Interviewer: The target is a DUF1344 domain-containing protein from Rhodospirillales, or possibly one domain of it. Its binding site spans strands, loops and a helical stretch near the N-terminus.

The target sequence is: MKKLITALSVFAFLGFAGAAHAAEASGRIAMADPGTSTLTLEDGTTFEVVEGVPLDGLAPGTEVTVSYEEQDGKNVATSIAPAQ

The starting design, a 63-residue minibinder, is: SAKAIVRALTPIIIGIVPTLRALRRMGGSEEVERIERELRRILRELQRLQQEALEEVVREANS

Structure prediction before any mutation:
Amino acid sequence: MKKLITALSVFAFLGFAGAAHAAEASGRIAMADPGTSTLTLEDGTTFEVVEGVPLDGLAPGTEVTVSYEEQDGKNVATSIAPAQ
Amino acid sequence: SAKAIVRALTPIIIGIVPTLRALRRMGGSEEVERIERELRRILRELQRLQQEALEEVVREANS
Repeated sequence: MKKLITALSVFAFLGFAGAAHAAEASGRIAMADPGTSTLTLEDGTTFEVVEGVPLDGLAPGTEVTVSYEEQDGKNVATSIAPAQ
Repeated sequence: SAKAIVRALTPIIIGIVPTLRALRRMGGSEEVERIERELRRILRELQRLQQEALEEVVREANS
């Protein structure tokens, strides 16, 4: 129990340091591929989507806001919210 | 604020994913499987919270 709480505390600290690079992007979906966990907006911005985020309900043309962080030249998306 | 919540959760969620992958590769013991299930539950809760906060950010932007 104490080790799990300590691990989560260290994890939260690392998350705080990473939050300086977290961002949001908005745009219409050009492509969403659940098979590769990839989302591309019409402006060409491409995201790798973390597990657990459903993509099969996101159609091309849908306007979305994407929460993400750039890691090693990749945009890693953690949530996707439709504008409507 | 909702935007601060979204931004704070992003790196936490990203960091949990490789930990889940490592636990799945290990497998084999009941303790490891229990830890994987609990961490996955935590991930789902964090994702739900972030999704709600992001939707609030969108609503505020549209008002």

How do they meet?

Designer: Through two binder helices, the first running along both the target's helical stretch and its strands, the second reaching its C-terminal strand and a loop. The structures are models, and every effect on binding is predicted from them rather than measured. Each mutant is compared with the reference, the best design so far.

Interviewer: If I introduce I14L+L54G into the binder, does predicted binding go down?

Designer: Yes, it drops sharply, and no reliable pose emerges. In the reference, Ile14 on the first helix rests against the target's Glu69, Gln71, Val76 and Thr78. Leu54 on the second covers the target's Thr65, Ser67 and Ser79 through Ala81. Leucine branches differently from isoleucine, and glycine removes a side chain while loosening the helix, so either could be responsible.

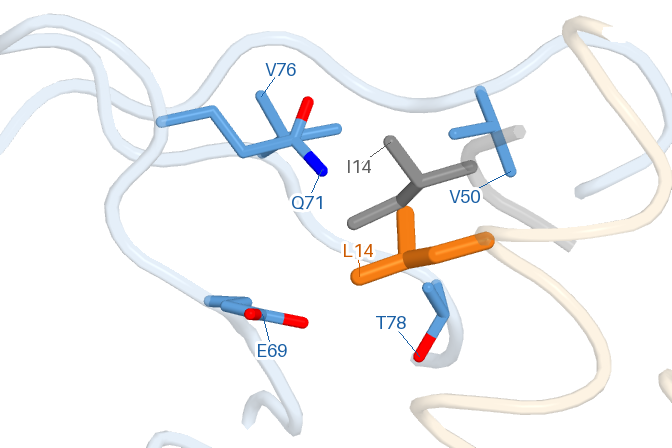
I14L beside the target's Val50, Glu69, Gln71, Val76 and Thr78, with the old side chain gray, the new one orange and target residues blue. Dashes in these pictures mark polar contacts in a single prediction; only those that persist from model to model count as bonds in the text.

Interviewer: Should I expect A2P to leave binding intact, or change it?

Designer: Expect it to stay about the same. Neither residue has a lasting contact with the target, and proline is usually tolerated at the start of a helix. The reference keeps Ala2.

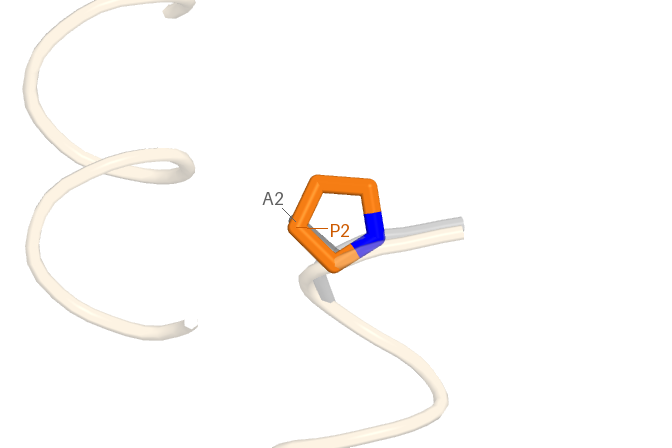
A2P, with no target residue near enough to draw.

Interviewer: Categorise I14N+N62F: affinity-enhancing, affinity-reducing or affinity-neutral.

Designer: Strongly affinity-reducing in the prediction, with no dependable pose. Polar asparagine replaces the well-packed Ile14, while Asn62, at the binder's far end, only grazes the target's Ala83. I suspect the lost hydrophobic packing, though the pair isn't separated.

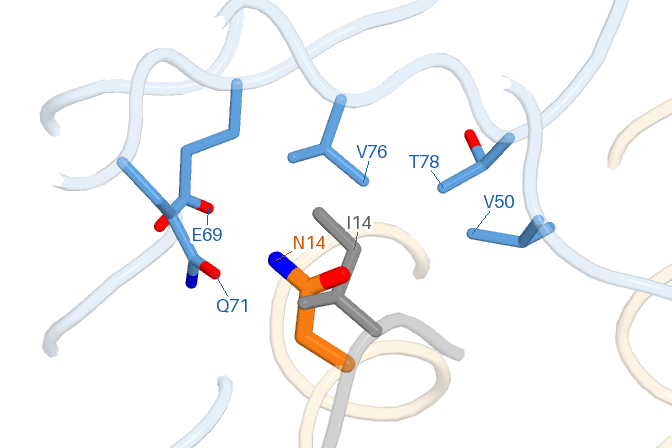
I14N laid onto the reference pose, near the target's Glu69, Gln71, Val76 and Thr78.

Interviewer: True or false: T10Q+I12Q is predicted to bind less tightly than the reference.

Designer: True, much less tightly. The binder's Thr10 lies against the target's Ala22 and Tyr68 and hydrogen-bonds to Ser67. Gln10 keeps these and adds bonds to Thr78 and the Tyr68 backbone, but the binder's Arg7 stops packing against the target's Glu24. Gln12 still meets the target's Phe11, probably a poorer partner for it than isoleucine. Extra hydrogen bonds don't guarantee a gain.

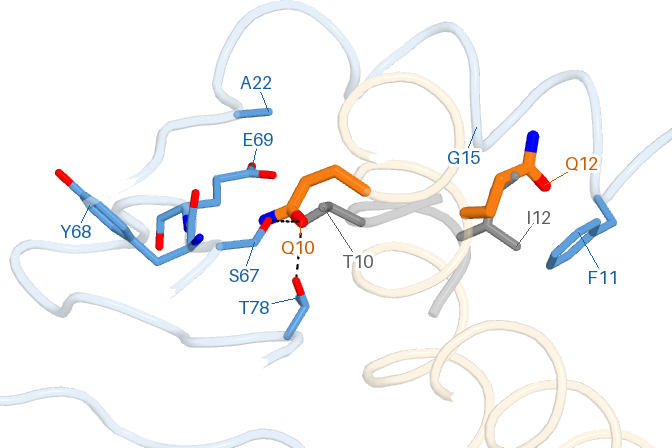
T10Q+I12Q among the target's Phe11, Ala22, Ser67, Tyr68 and Thr78.

Interviewer: Is R7H+Q51E an upgrade for binding?

Designer: No, it's a predicted downgrade. His7 still touches the target's Ala22 and Glu24, but a hydrogen bond replaces arginine's salt bridge to Glu24. On the second helix, Gln51 bonds to the target's Ile80 backbone, whereas Glu51 only brushes Ser79 and Ile80. The binder's Thr10 also slips off the target's Tyr68. Both replacements weaken a polar link, so both may contribute.

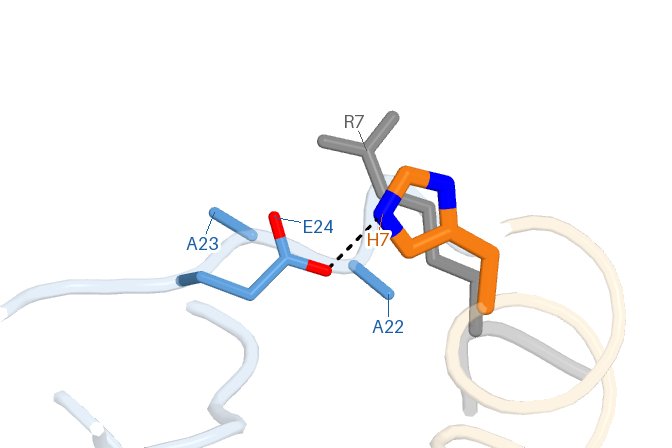
R7H next to the target's Ala22, Ala23 and Glu24.

Interviewer: Any binding benefit from T19D?

Designer: Yes, a predicted benefit, and this mutant becomes the reference. Thr19, on the first helix, has no lasting target contact, and aspartate only skims the target's Val10 and Phe13. Those contacts don't explain the gain.

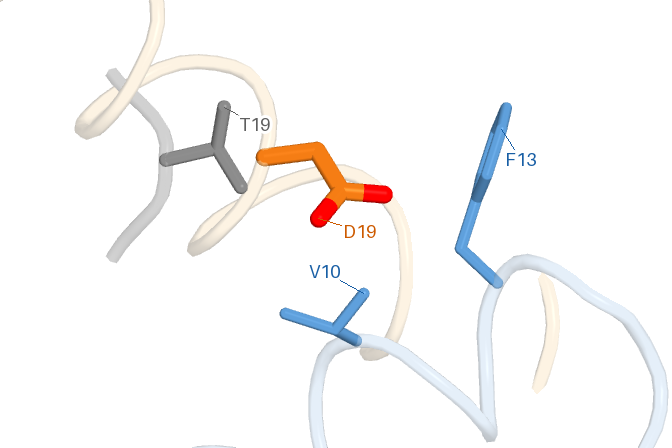
T19D near the target's Val10 and Phe13.

Interviewer: If I introduce G15S+L43P, does binding go down?

Designer: Yes, predicted binding falls steeply, with no trustworthy pose. The binder's Gly15 and Leu43 only lightly touch the target's Phe13 and Glu51, respectively. Proline in mid-helix breaks backbone hydrogen bonding, so a disrupted second helix is plausible, although serine could also crowd the space at position 15.

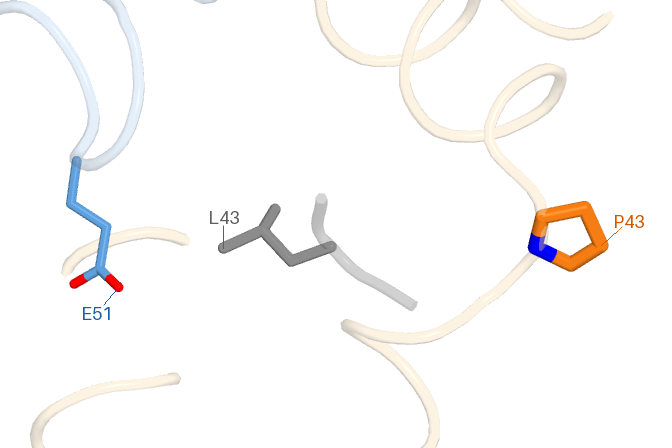
L43P laid onto the reference pose, beside the target's Glu51.

Interviewer: Should I expect Q51M to leave binding intact, or change it?

Designer: Expect a change for the worse. Methionine lies against the target's Ile80 and Ala81, and the binder's Gln47 gains contact with the target's Gly52, but the hydrogen bond to the Ile80 backbone disappears. I infer that this strand edge prefers glutamine's amide to added hydrophobic contact.

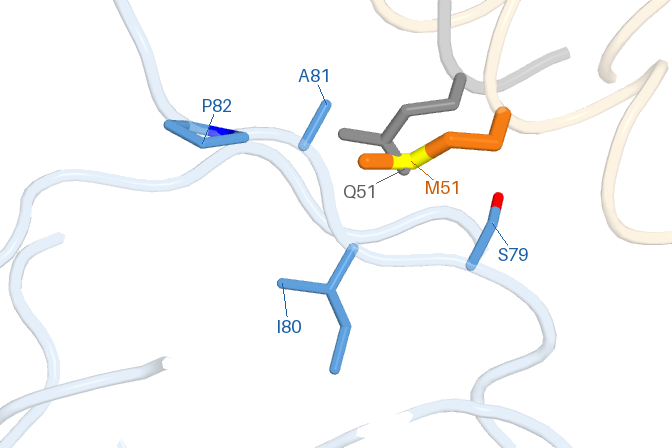
Q51M alongside the target's Ser79, Ile80, Ala81 and Pro82.

Interviewer: How would you categorise Q50N: enhancing, reducing or neutral?

Designer: Affinity-reducing, by a wide predicted margin. The binder's Gln50 hydrogen-bonds to the target's Ser67, Thr78 and Ser79 and nestles against Ser79. Asparagine, one carbon shorter, retains only the bonds to Thr78 and Ser79. The binder's Thr10 picks up packing and a bond with Thr78 without making up the difference. Reach seems to matter here as well as polarity.

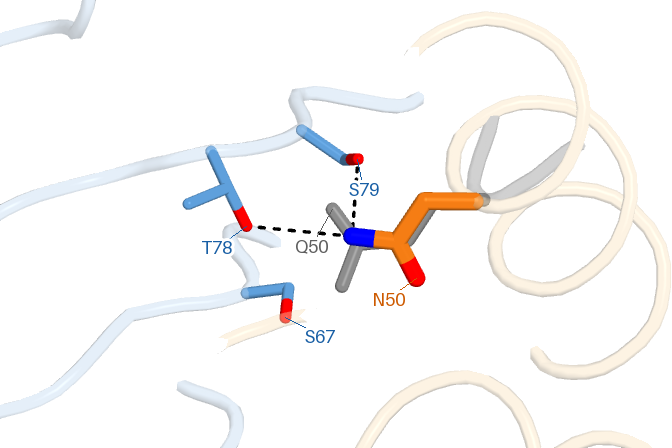
Q50N with the earlier binder laid onto the mutant's pose, by the target's Ser67, Thr78 and Ser79.

Interviewer: True or false: R7F+L54V binds less tightly in the models.

Designer: True, far less, and its placement is uncertain. Phenylalanine cannot form Arg7's salt bridge with the target's Glu24. Valine is shorter than Leu54 and less comfortable in a helix, so it may fail to cover the target's Thr65 and Ser79 through Ala81. Either loss could matter.

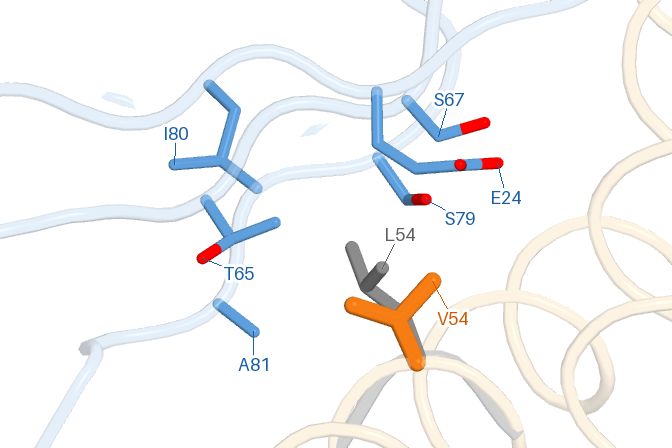
L54V laid onto the reference pose, near the target's Thr65, Ser67, Ser79, Ile80 and Ala81.

Interviewer: Is K3L+I35R an upgrade over the reference?

Designer: Yes, it's a predicted upgrade, and both replacements carry forward. Lys3, early in the first helix, hardly reaches the target's Glu24, while leucine settles against it, presumably along its carbon stem. Position 35, on the second helix, has no regular target contact before or after. The new packing is the visible difference, but an indirect contribution from Arg35 remains possible.

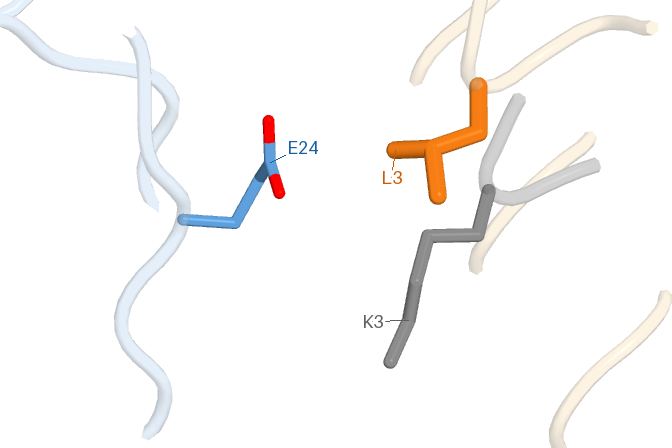
K3L next to the target's Glu24.

Interviewer: Any binding benefit from T10K+P11G?

Designer: None. It's a major predicted liability, leaving no convincing pose. The binder's Thr10 fits against the target's Ala22, Tyr68 and Ser67, and Pro11 against Gly18 and Ala19. Lysine may be too long for that space, and glycine gives up both proline's packing surface and its rigidity.

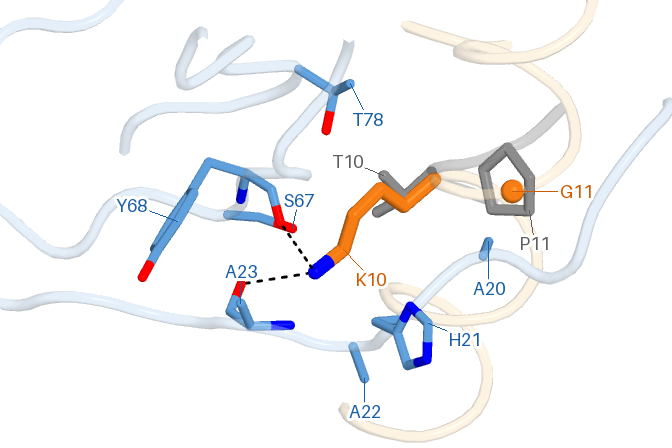
T10K+P11G near the target's Ala22, Ser67, Tyr68 and Thr78.

Interviewer: If I introduce P18N+L49I, does predicted binding go down?

Designer: No, it goes up, giving a new reference. Neither original residue holds a contact with the target. Ile49 doesn't either, and Asn18 just brushes the target's Gln71. Elsewhere, the binder's Arg21 gains a salt bridge to the target's Glu48, Val17 gains packing on Val50, and Gln47 on Gly52, while the binder's Gln50 loses its bonds to Ser67 and Ser79. Removing a proline may let the first helix reseat, but neither replacement can claim the credit alone.

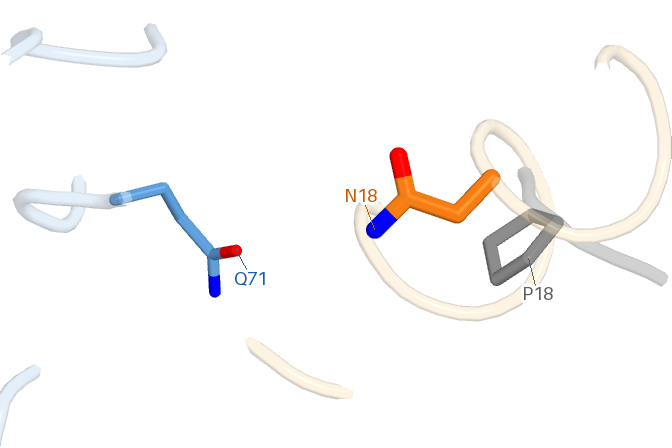
P18N near the target's Gln71.

Interviewer: Should I expect R24N+Q50L to leave binding intact, or change it?

Designer: Expect a large change for the worse, with no settled pose. Arg24, late in the first helix, forms a salt bridge with the target's Glu51, which neutral asparagine cannot do. Leucine likewise cannot supply Gln50's remaining hydrogen bond to the target's Thr78. Both losses could count.

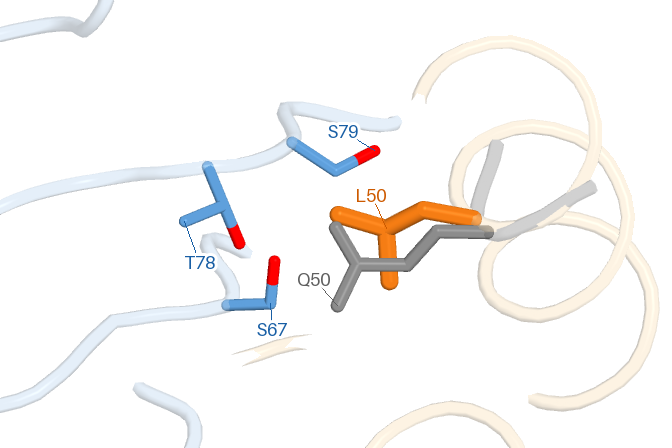
Q50L laid onto the reference pose, facing the target's Ser67, Thr78 and Ser79.

Interviewer: Categorise R40E+L43H for me.

Designer: Heavily affinity-reducing as modelled, and the pose is unreliable. Both second-helix positions face the target's Glu51, with Arg40 at the fringe and Leu43 pressed against it. Glutamate may repel that acidic residue, and histidine may pack less well than leucine.

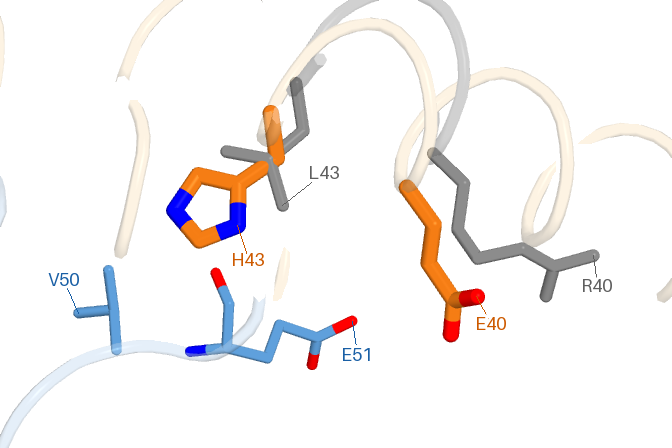
R40E+L43H laid onto the reference pose, by the target's Val50 and Glu51.

Interviewer: True or false: Q51E+L54H has weaker predicted binding than the reference.

Designer: True, much weaker. The binder's Gln51 now bonds to the target's Ser79 and Ile80 backbone, but glutamate, which lacks an amide donor, merely skims Ser79. His54 keeps leucine's packing partners, adds the target's Val66, and bonds to Ser79 and the Thr65 backbone. The binder's Gln47 loses contact with the target's Gly52. Burying a polar ring may cost more than its bonds repay, though Q51E could account for the drop too.

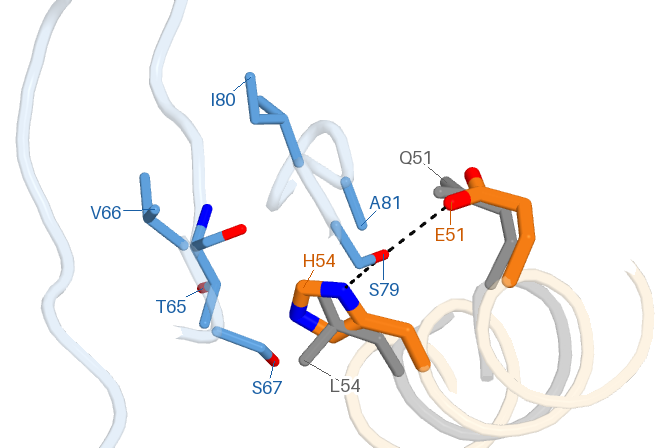
Q51E+L54H against the target's Thr65, Val66, Ser79, Ile80 and Ala81.

Interviewer: Is P11V+L43Y an upgrade?

Designer: No, it's a severe predicted downgrade, without a credible pose. Valine may not reproduce Pro11's close fit against the target's Gly18 and Ala19, and tyrosine may be too bulky where Leu43 meets the target's Glu51. I can't divide the blame.

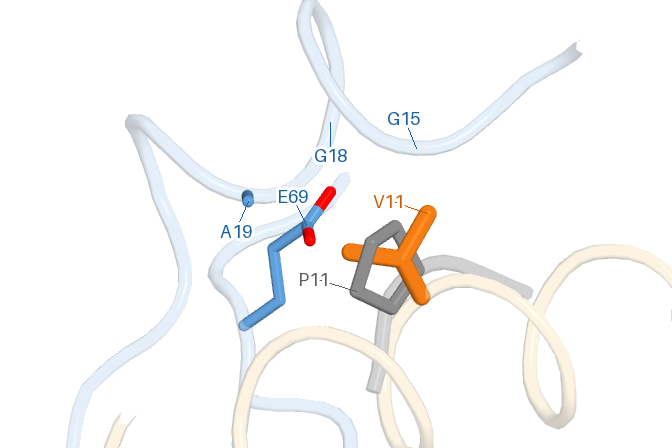
P11V laid onto the reference pose, near the target's Gly15, Gly18, Ala19 and Glu69.

Interviewer: Any binding benefit from E45K+L54Q?

Designer: None, it's a serious liability in the prediction. The binder's position 45 has no persistent target contact with either charge. Gln54 hydrogen-bonds to the target's Ser67 and Thr65 backbone, but of leucine's packing only Ala81 remains. That points toward lost hydrophobic coverage, without excluding an effect of the charge reversal.

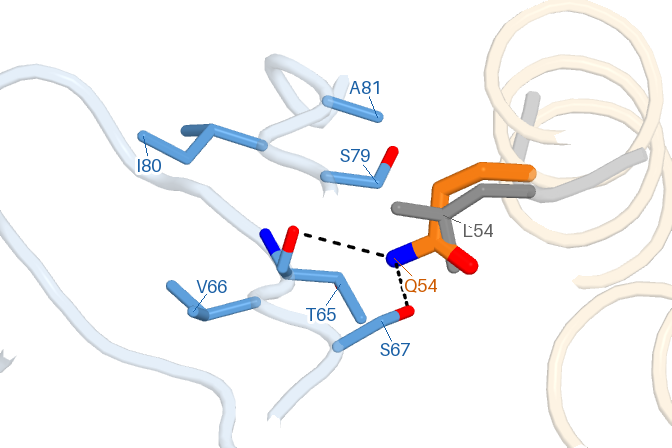
L54Q beside the target's Thr65, Ser67, Ser79, Ile80 and Ala81.

Interviewer: If I introduce R7H+L20R, does binding go down?

Designer: Yes, it's predicted to drop. His7 again trades the salt bridge with the target's Glu24 for a hydrogen bond. On the same helix, Arg20 forms a salt bridge with the target's Glu51, which leucine scarcely touches, but the binder's Leu43 loses its packing there. The binder's Thr10 and Gln50 regain bonds to the target's Ser67. Both mutants containing R7H fare worse, which suggests a preference for arginine without proving it.

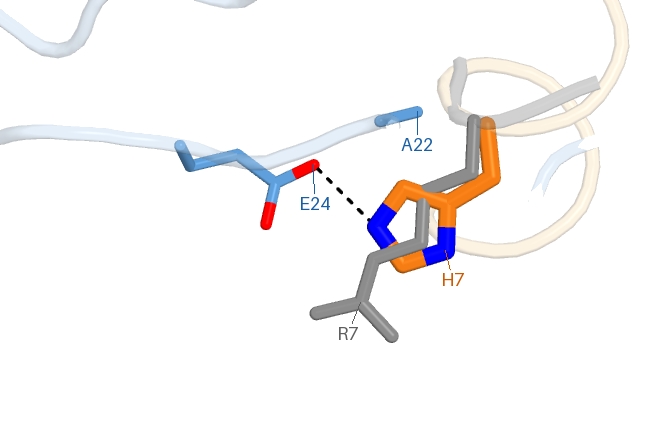
R7H beside the target's Ala22 and Glu24.

Interviewer: Which design comes out best overall?

Designer: The one carrying K3L+P18N+T19D+I35R+L49I. Its modelled interface is confident, and it is predicted to bind far better than the starting design.

Its sequence is: SALAIVRALTPIIIGIVNDLRALRRMGGSEEVERRERELRRILRELQRIQQEALEEVVREANS

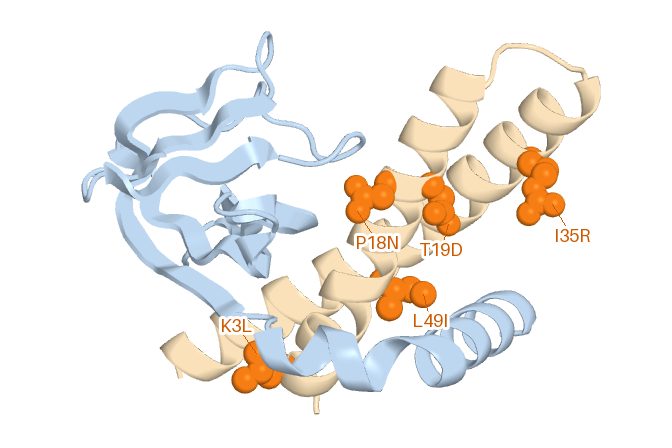
The whole final complex, with the target pale blue, the binder pale orange and side chains that differ from the start as orange spheres.

Interviewer: So what does this target want from a binder?

Designer: The predictions favor positive charges facing its acidic residues, with the binder's Arg7, Arg21 and Arg24 meeting the target's Glu24, Glu48 and Glu51. They favor hydrophobic packing from the binder's Ile14 near the target's Val76 and Thr78, Leu54 across Thr65 and Ser79 through Ala81, and Leu43 against Glu51. Compact Thr10 and Pro11 on the binder seem to suit the target's Gly18, Ala19 and Ala22.

The clearest preferences, each seen in a single replacement, are for glutamine at binder positions 50 and 51, where a long amide reaches the target's Thr78 through Ile80. Most other lessons come from paired replacements and are less certain.

Avoid shortening Gln50, removing the amide of Gln51, making positions 14 or 54 polar, or putting proline in the middle of the second helix. The predicted gains come from changing positions with little or no initial target contact while keeping the main interface side chains.